A nanobody against a YraN family protein

The binder covered a surface on a YraN family protein from Bdellovibrionales where a β-strand, its neighboring loops and the end of a helix came together. The strand presented a glutamate and a run of exposed backbone, while phenylalanines and leucines formed a greasy patch alongside, bordered by basic side chains. All structures and binding effects here were model predictions, and experiments might show something different.

Target sequence: MIFLLQKNNWVLEFQRFKTVVAEVDLIFSKDDRIFLIEVKKLNDDWRAFQRVGRNQYFSLQKNLVYLSTRLPAFRFESFVCWVDRLNRISFVRVD

Starting nanobody (VHH) sequence: DVQLQASGGGSVQAGGSLRLSCVASQNISSIFSIGWYRQVPGSQRERVALIMDDRIDYAGSVEGRFTISRDNAKNSIYLQMNNLKPEDSAVYYCRALYYGRYWGQGTQVTVSS

Co-folded model of the target and the binder:
Amino acid sequence: MIFLLQKNNWVLEFQRFKTVVAEVDLIFSKDDRIFLIEVKKLNDDWRAFQRVGRNQYFSLQKNLVYLSTRLPAFRFESFVCWVDRLNRISFVRVD
Amino acid sequence: DVQLQASGGGSVQAGGSLRLSCVASQNISSIFSIGWYRQVPGSQRERVALIMDDRIDYAGSVEGRFTISRDNAKNSIYLQMNNLKPEDSAVYYCRALYYGRYWGQGTQVTVSS
């Protein structure tokens, strides 16, 4: 996942970034965009695609608000990234 | 605008040390994110060490060997690079996130076997 995004000129900014409100697994940037990414493992091949958990959604939204007020010139987007047992990757936009 | 001026690059044999410096034109304590990236020709710039909201993160390849620090009085950050390897050879850039994305000019680090 990280390698693929970097091939497309996405810059890894931080891993496991803890703010006063919540933790973000990965922060990437490209140009004026900042991407907050939560990474989830699929223990079952398909069930996790059906929904983003309420707590995870709120955690991403809290950090989106927190970081956007400190970096007001950037546009923030949030994603959940699902990784299965075969290291296949799916992104789901959450914002 | 934030102006960033990096210095301290050079040539060194493997196992050696270098210290990079970056001076900012803005009060560094007000800059939310500042740190070091490096680039080898033909590759993307990669994060080396970053300070964001007073937290520090290192790339796995340099952890334990490199140390980032901040001196607010001198409006500077530093990268102490110990036990250098040929794989560390790159152009090193100082970068800040503030009201925009600001890059300093690169400083070349060359590590010979």
């Amino acid at each position: 996942m990280i390698f693929l995004l970097q091939k497309n000129n996405w810059v890894l900014e931080f891993q496991r970034f803890k703010t006063v409100v919540a933790e973000v697994d990965l922060i990437f940037s490209k140009d004026d965009r900042i991407f907050l990414i939560e990474v989830k493992k699929l223990n079952d091949d398909w069930r996790a695609f059906q929904r983003v958990g309420r707590n995870q959604y709120f955690s991403l939204q809290k950090n989106l608000v927190y970081l956007s007020t400190r970096l007001p010139a950037f546009r923030f987007e949030s994603f959940v990234c699902w990784v299965d047992r075969l290291n296949r990757i799916s992104f789901v936009r959450v914002d | 605008d934030v102006q960033l001026q990096a210095s301290g690059g050079g040539s060194v044999q493997a196992g050696g040390s270098l210290r990079l410096s970056c001076v900012a034109s803005q009060n560094i304590s007000s800059i939310f994110s500042i740190g070091w990236y490096r680039q080898v020709p033909g590759s993307q710039r990669e994060r080396v060490a970053l300070i964001m909201d007073d937290r520090i993160d290192y790339a796995g390849s340099v952890e334990g060997r490199f140390t980032i620090s901040r001196d607010n009085a001198k409006n500077s950050i530093y990268l102490q690079m110990n036990n250098l390897k040929p794989e560390d050879s790159a152009v090193y850039y100082c970068r800040a996130l503030y009201y925009g994305r600001y890059w300093g000019q690169g400083t070349q680090v060359t590590v010979s076997s």

Residues are numbered sequentially along each chain, without an antibody numbering scheme. In the starting design, F32 of the binder's CDR1 lay against the target's L67, R70 and L71 at the end of the helix. CDR2 covered the target's F14, F17 and K18, and CDR3 reached the loop carrying P72 and F74. The target's strand glutamate, E13, formed salt bridges with the binder's R95 and R101 and a hydrogen bond with framework residue Y37. Each mutant was made from, and compared with, the best design so far, called the working design.

D57Y in the binder's CDR2 produced looser predicted binding than the working design. The aspartate had rested on the target's F14 and hydrogen-bonded to the backbone of Q15. The mutant could not be placed on the target with confidence, so its contacts were unknown, but a tyrosine ring may have been too bulky so close to the strand.

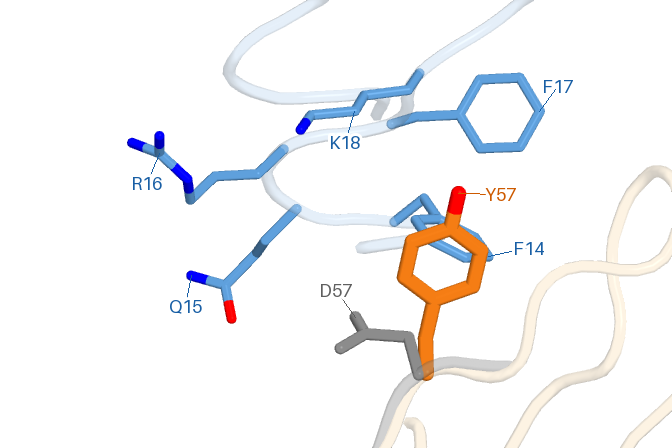
D57Y laid onto the earlier design's pose near the target's F14, Q15 and F17, with the old side chain gray, the new one orange and target residues blue, as in all the close-ups. Here and below, any dashes link polar atoms that lie close in one sampled model; only those that persist from model to model count as bonds in the text.

The predicted verdict on I28V, in CDR1, was neutral for binding. Neither isoleucine nor valine made lasting contact with the target, so trimming a methyl group here had little to act on. The edit was not kept.

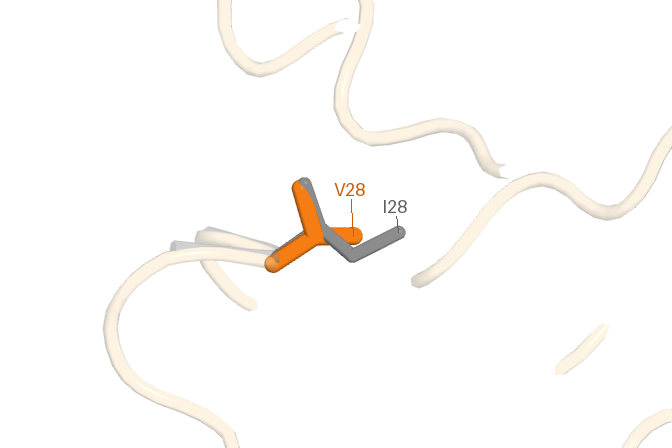
I28V, with no target residue close enough to be drawn.

It seemed from the prediction that M52R, in CDR2, was inconsequential for binding. Arginine lay on the target's F14 and F17 as methionine had, and added a hydrogen bond to the K18 backbone. The binder's F32 and S33 also gained packing. However, its R55 lost that same backbone bond and its contact with F17, and its D53 let go of the target's Y66. Gains and losses may have cancelled, and methionine stayed.

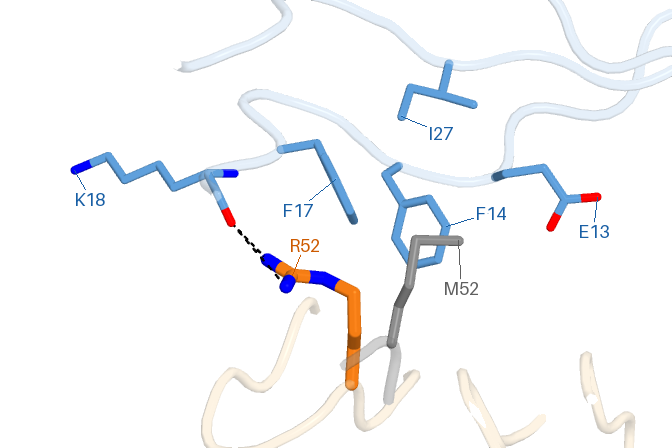
M52R beside the target's F14, F17 and K18.

R101F, in CDR3, shifted predicted binding to the target unfavorably. Besides pairing with the target's E13, the arginine had hydrogen-bonded to its S29 and to the backbone of its D31. No reliable pose emerged for the mutant. A large hydrophobic ring may have been ill suited to this polar corner, and the edit was dropped.

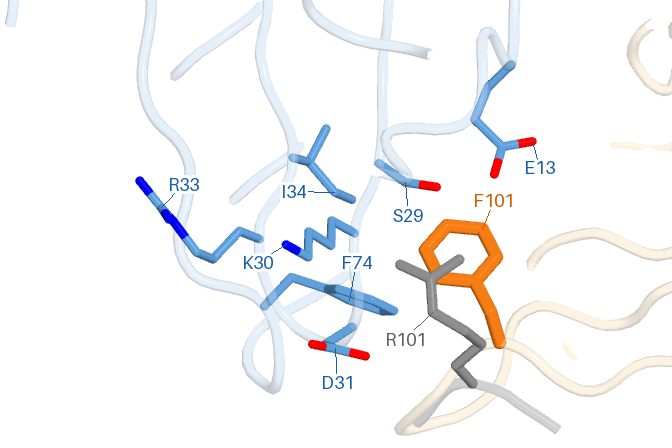
R101F among the target's E13, S29, D31 and F74.

Here R55Q+Y99M raised predicted binding by a large margin, and the mutant became the working design. In CDR2, glutamine kept the arginine's contacts with the target's F17 and K18, including the backbone hydrogen bond, and also reached F14. In CDR3, methionine sat on the target's P72 as tyrosine had. The binder's D53 gained a salt bridge with the target's R70, while its L50 slipped off F14. Removing a positive charge beside the target's K18 could have helped, but the two edits were never tested apart, so neither could take the credit.

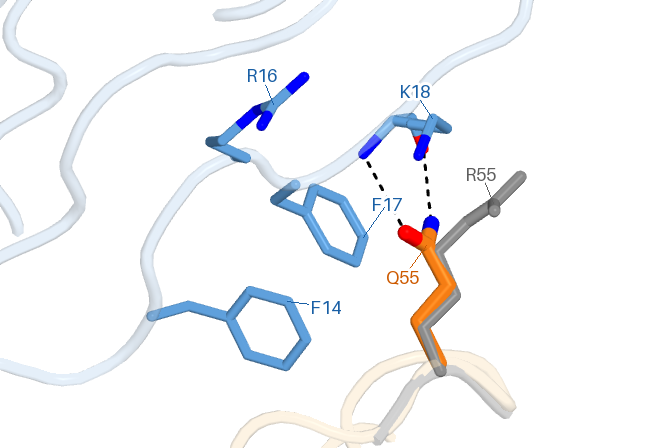
R55Q next to the target's F14, R16, F17 and K18.

The Y98T mutant was set against the working design, and its predicted binding was indistinguishable. Both side chains only grazed the target's L71 and F74, suggesting that this CDR3 ring had contributed little despite lying near the greasy patch. Tyrosine was retained.

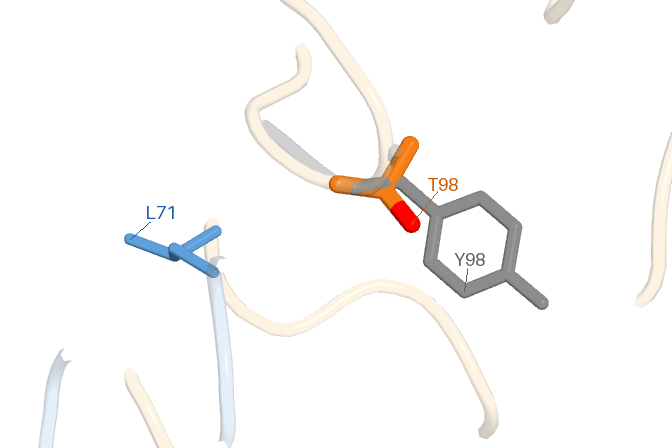
Y98T near the target's L71.

D57S produced predicted binding equivalent to that of the working design and was not adopted. Serine still touched the target's F14 but gave up the hydrogen bond to the Q15 backbone. That bond therefore looked dispensable, which pointed to size as the likelier trouble with tyrosine at this position.

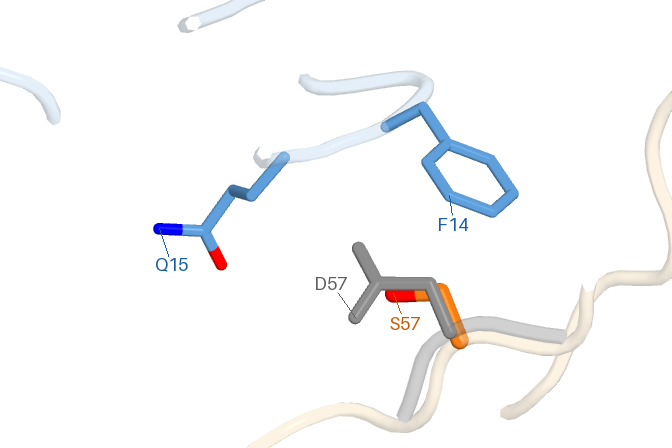
D57S beside the target's F14 and Q15.

For M52Y+D57N, the predicted verdict was destabilizing for binding. Tyrosine kept methionine's contacts with the target's F14 and F17. Asparagine stayed on F14 without the bond to the Q15 backbone, and the binder's R47 gained a hydrogen bond to Q15. Serine had shed the same backbone bond harmlessly, so the contacts did not explain the decline. A rigid ring at position 52 might have fitted less well than a flexible chain, but that edit was not isolated.

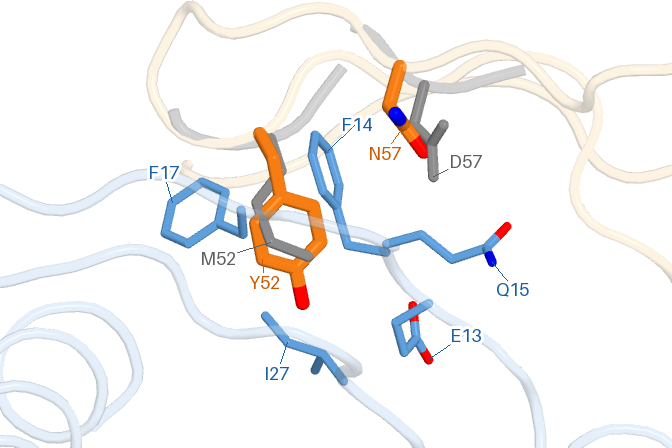
M52Y+D57N with the target's F14, Q15, F17 and I27.

D53E+Q55S appeared strongly unfavorable to predicted binding. The binder's D53 had packed on the target's F17 and made polar links to Y66 and R70, while its Q55 had spanned F14, F17 and K18. The mutant had no dependable pose. Lengthening one side chain and shortening the other may have spoiled a close fit, though either edit alone could have been responsible.

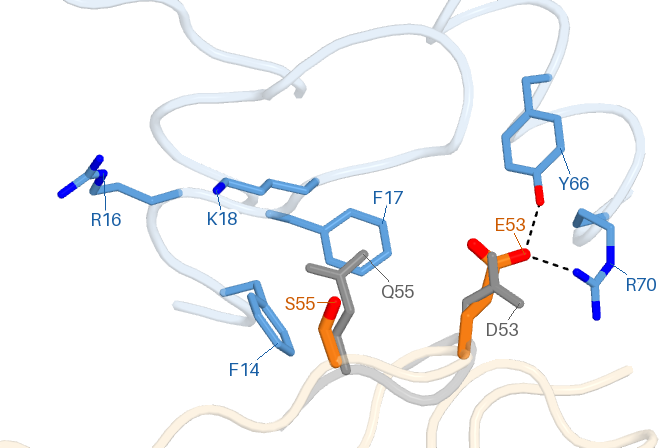
D53E+Q55S near the target's F17, K18, Y66 and R70.

R101D shifted predicted binding favorably and was carried forward. Aspartate gave up the arginine's bonds to the target's E13, S29 and D31, keeping only a contact with F74. The framework also resettled: the binder's Y37 moved its packing from the target's V11 to E13, and its R47 traded packing on L12 and E13 for a hydrogen bond to the E13 backbone.

An acid near an acidic patch was a surprising improvement, and the contacts did not fully account for it. Perhaps the shorter side chain let the neighboring residues settle around the glutamate. The result also suggested that phenylalanine had suffered from its own bulk or greasiness, since the arginine's bonds could evidently be spared.

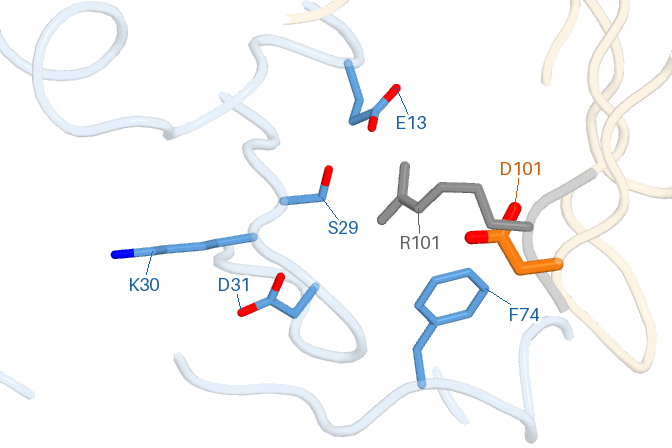
R101D with the target's E13, S29, D31 and F74.

Here R95Y, in CDR3, lowered predicted binding sharply. The arginine had supplied the remaining salt bridge to the target's E13, and without it the model found no convincing arrangement of the complex. Tyrosine cannot balance a carboxylate's charge, so the glutamate may have been left without an adequate partner. The two arginines that first flanked it were apparently not equally expendable.

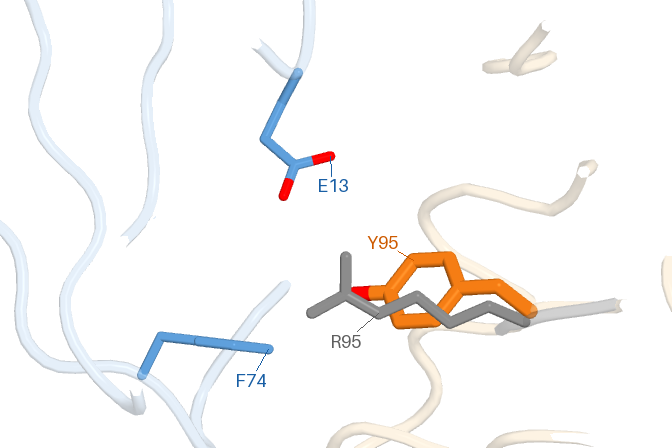
R95Y laid onto the earlier design's pose, with the target's E13 and F74.

When the F32Q mutant was set against the working design, its predicted binding was far inferior. The CDR1 phenylalanine had nestled against the target's L67, R70 and L71, and the mutant's position on the target was uncertain. A polar amide was probably a poor substitute for a ring that covered leucines and the hydrocarbon stretch of an arginine.

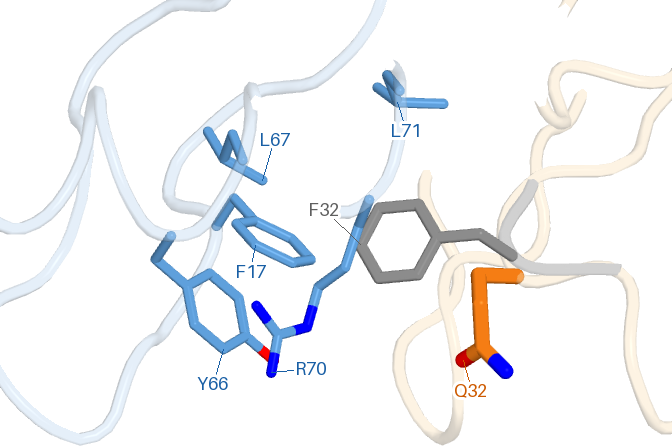
F32Q laid onto the earlier design's pose, near the target's L67, R70 and L71.

L97M, in CDR3, produced tighter predicted binding and joined the working design. Methionine packed on the target's F74, as leucine had done just before, and the binder's R47 regained packing on E13. So small a change in contacts left the reason open. Methionine's unbranched, flexible chain may simply have followed the aromatic ring more closely.

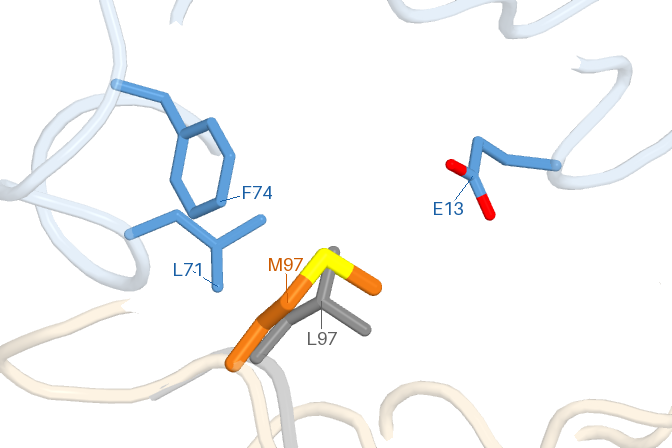
L97M beside the target's E13, L71 and F74.

The predicted verdict on S29D, in the binder's CDR1, was neutral. Neither residue engaged the target consistently. Elsewhere, the binder's M52 picked up the target's I27 and its D53 lost the hydrogen bond to Y66, with no evident net effect. Serine remained.

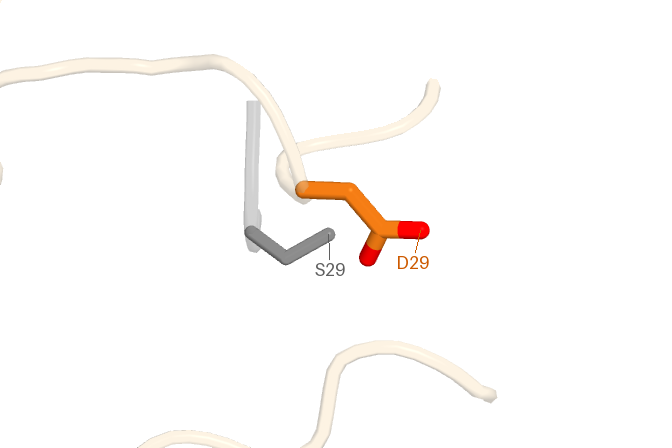
S29D, with no target residue near enough to be shown.

It seemed that F32H was highly unfavorable to predicted binding. Histidine held on to the target's R70 but lost L67 and L71. The rest of the interface shifted: the binder's M52 and D53 made new contacts with R70, and its Y98 formed a backbone hydrogen bond with the target's A73. Meanwhile, the binder's R47, D53 and Q55 lost contacts with the target's L12, F17 and F14, respectively. Together with the glutamine result, this suggested that the leucines needed a hydrophobic partner, and that a smaller, polar ring would not do.

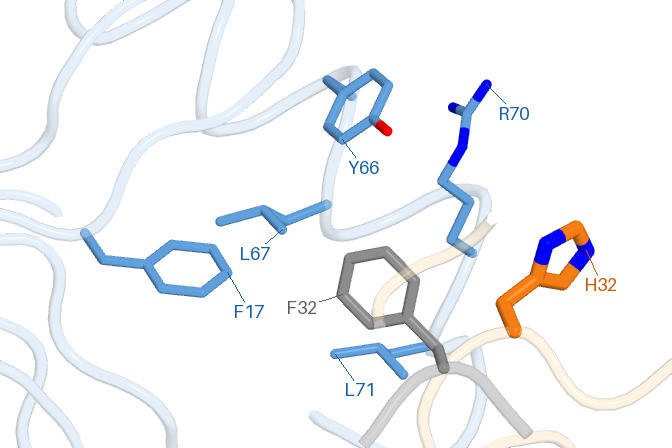
F32H with the target's L67, R70 and L71.

Q55T+M97W shifted predicted binding steeply downward. Glutamine had bridged the target's F14, F17 and K18, methionine had rested on F74, and no trustworthy pose replaced those contacts. Threonine may have been too short to reach, or tryptophan too large to fit, and the paired edits could not distinguish these possibilities.

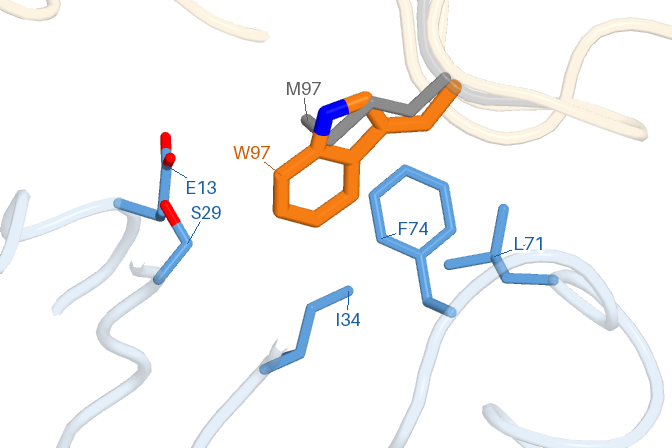
M97W among the target's E13, I34, L71 and F74.

Here G100Y, in CDR3, kept predicted binding steady. Glycine had brushed the target's A73 and F74, and tyrosine only brushed A73. The binder's Y98 gained contacts with the target's R70 and A73, and its M52 with I27, while its D53 lost the bond to Y66. The added ring seemed to find little to hold, and it was not kept.

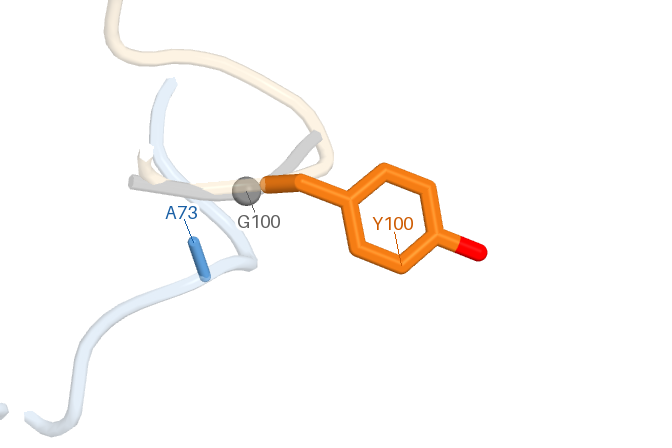
G100Y near the target's A73.

The F32Y+Q55E mutant was set against the working design, and its predicted binding was much poorer. With no credible pose, neither the phenylalanine's contacts on the target's helix nor the glutamine's around F17 could be followed. A hydroxyl beside the leucines would fit the earlier trouble with polar groups at position 32, but the new charge at position 55 could also have been responsible.

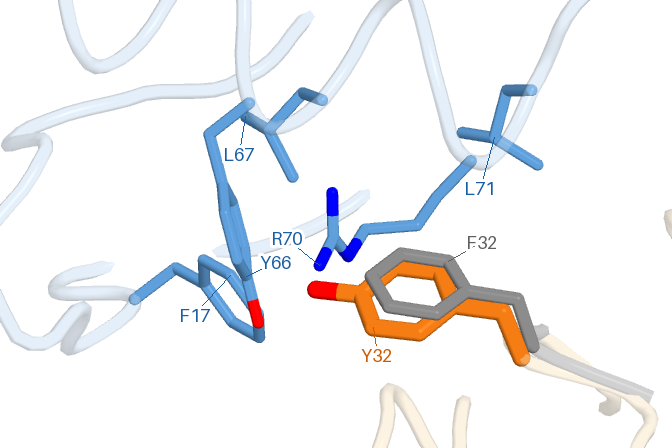
F32Y laid onto the earlier design's pose, near the target's Y66, L67, R70 and L71.

The best design overall carried R55Q+L97M+Y99M+R101D. It was predicted to bind far better than the starting nanobody, and its interface was modelled with confidence.

Final sequence: DVQLQASGGGSVQAGGSLRLSCVASQNISSIFSIGWYRQVPGSQRERVALIMDDQIDYAGSVEGRFTISRDNAKNSIYLQMNNLKPEDSAVYYCRAMYMGDYWGQGTQVTVSS

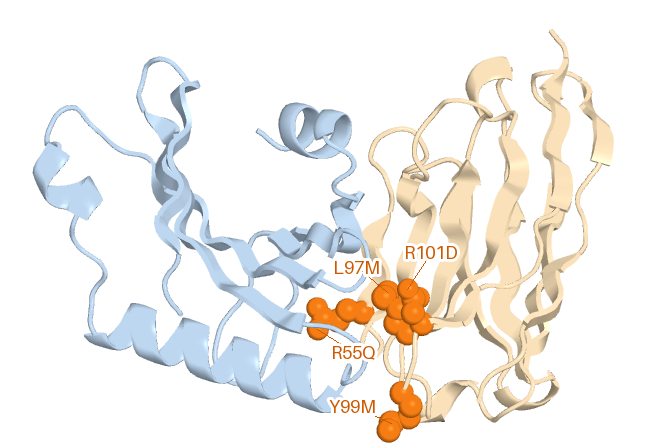
The whole final complex, with the target pale blue, the binder pale orange and the side chains that differ from the start as orange spheres.

Taken together, the predictions favored a binder with phenylalanine at position 32 against the target's L67, R70 and L71, and arginine at position 95 paired with the target's E13, supported by framework residues Y37 and R47. Every replacement tried at 32 or 95 came with a large predicted loss. Over the target's F14, F17 and K18, they favored a long, flexible side chain at binder position 52, aspartate at 53, glutamine at 55 and a small residue at 57, although the evidence for 53 and 55 came only from paired edits. In CDR3, they favored methionine at 97 against the target's F74 and aspartate at 101, while methionine at 99, on the target's P72, succeeded only as part of a pair.

The predictions argued against polar side chains at binder position 32 and aromatic rings at 57, 95 and 101, and, less certainly, at 52 and 97. Edits at positions 28, 29, 98 and 100, which made little or no contact with the target, left predicted binding about where it was.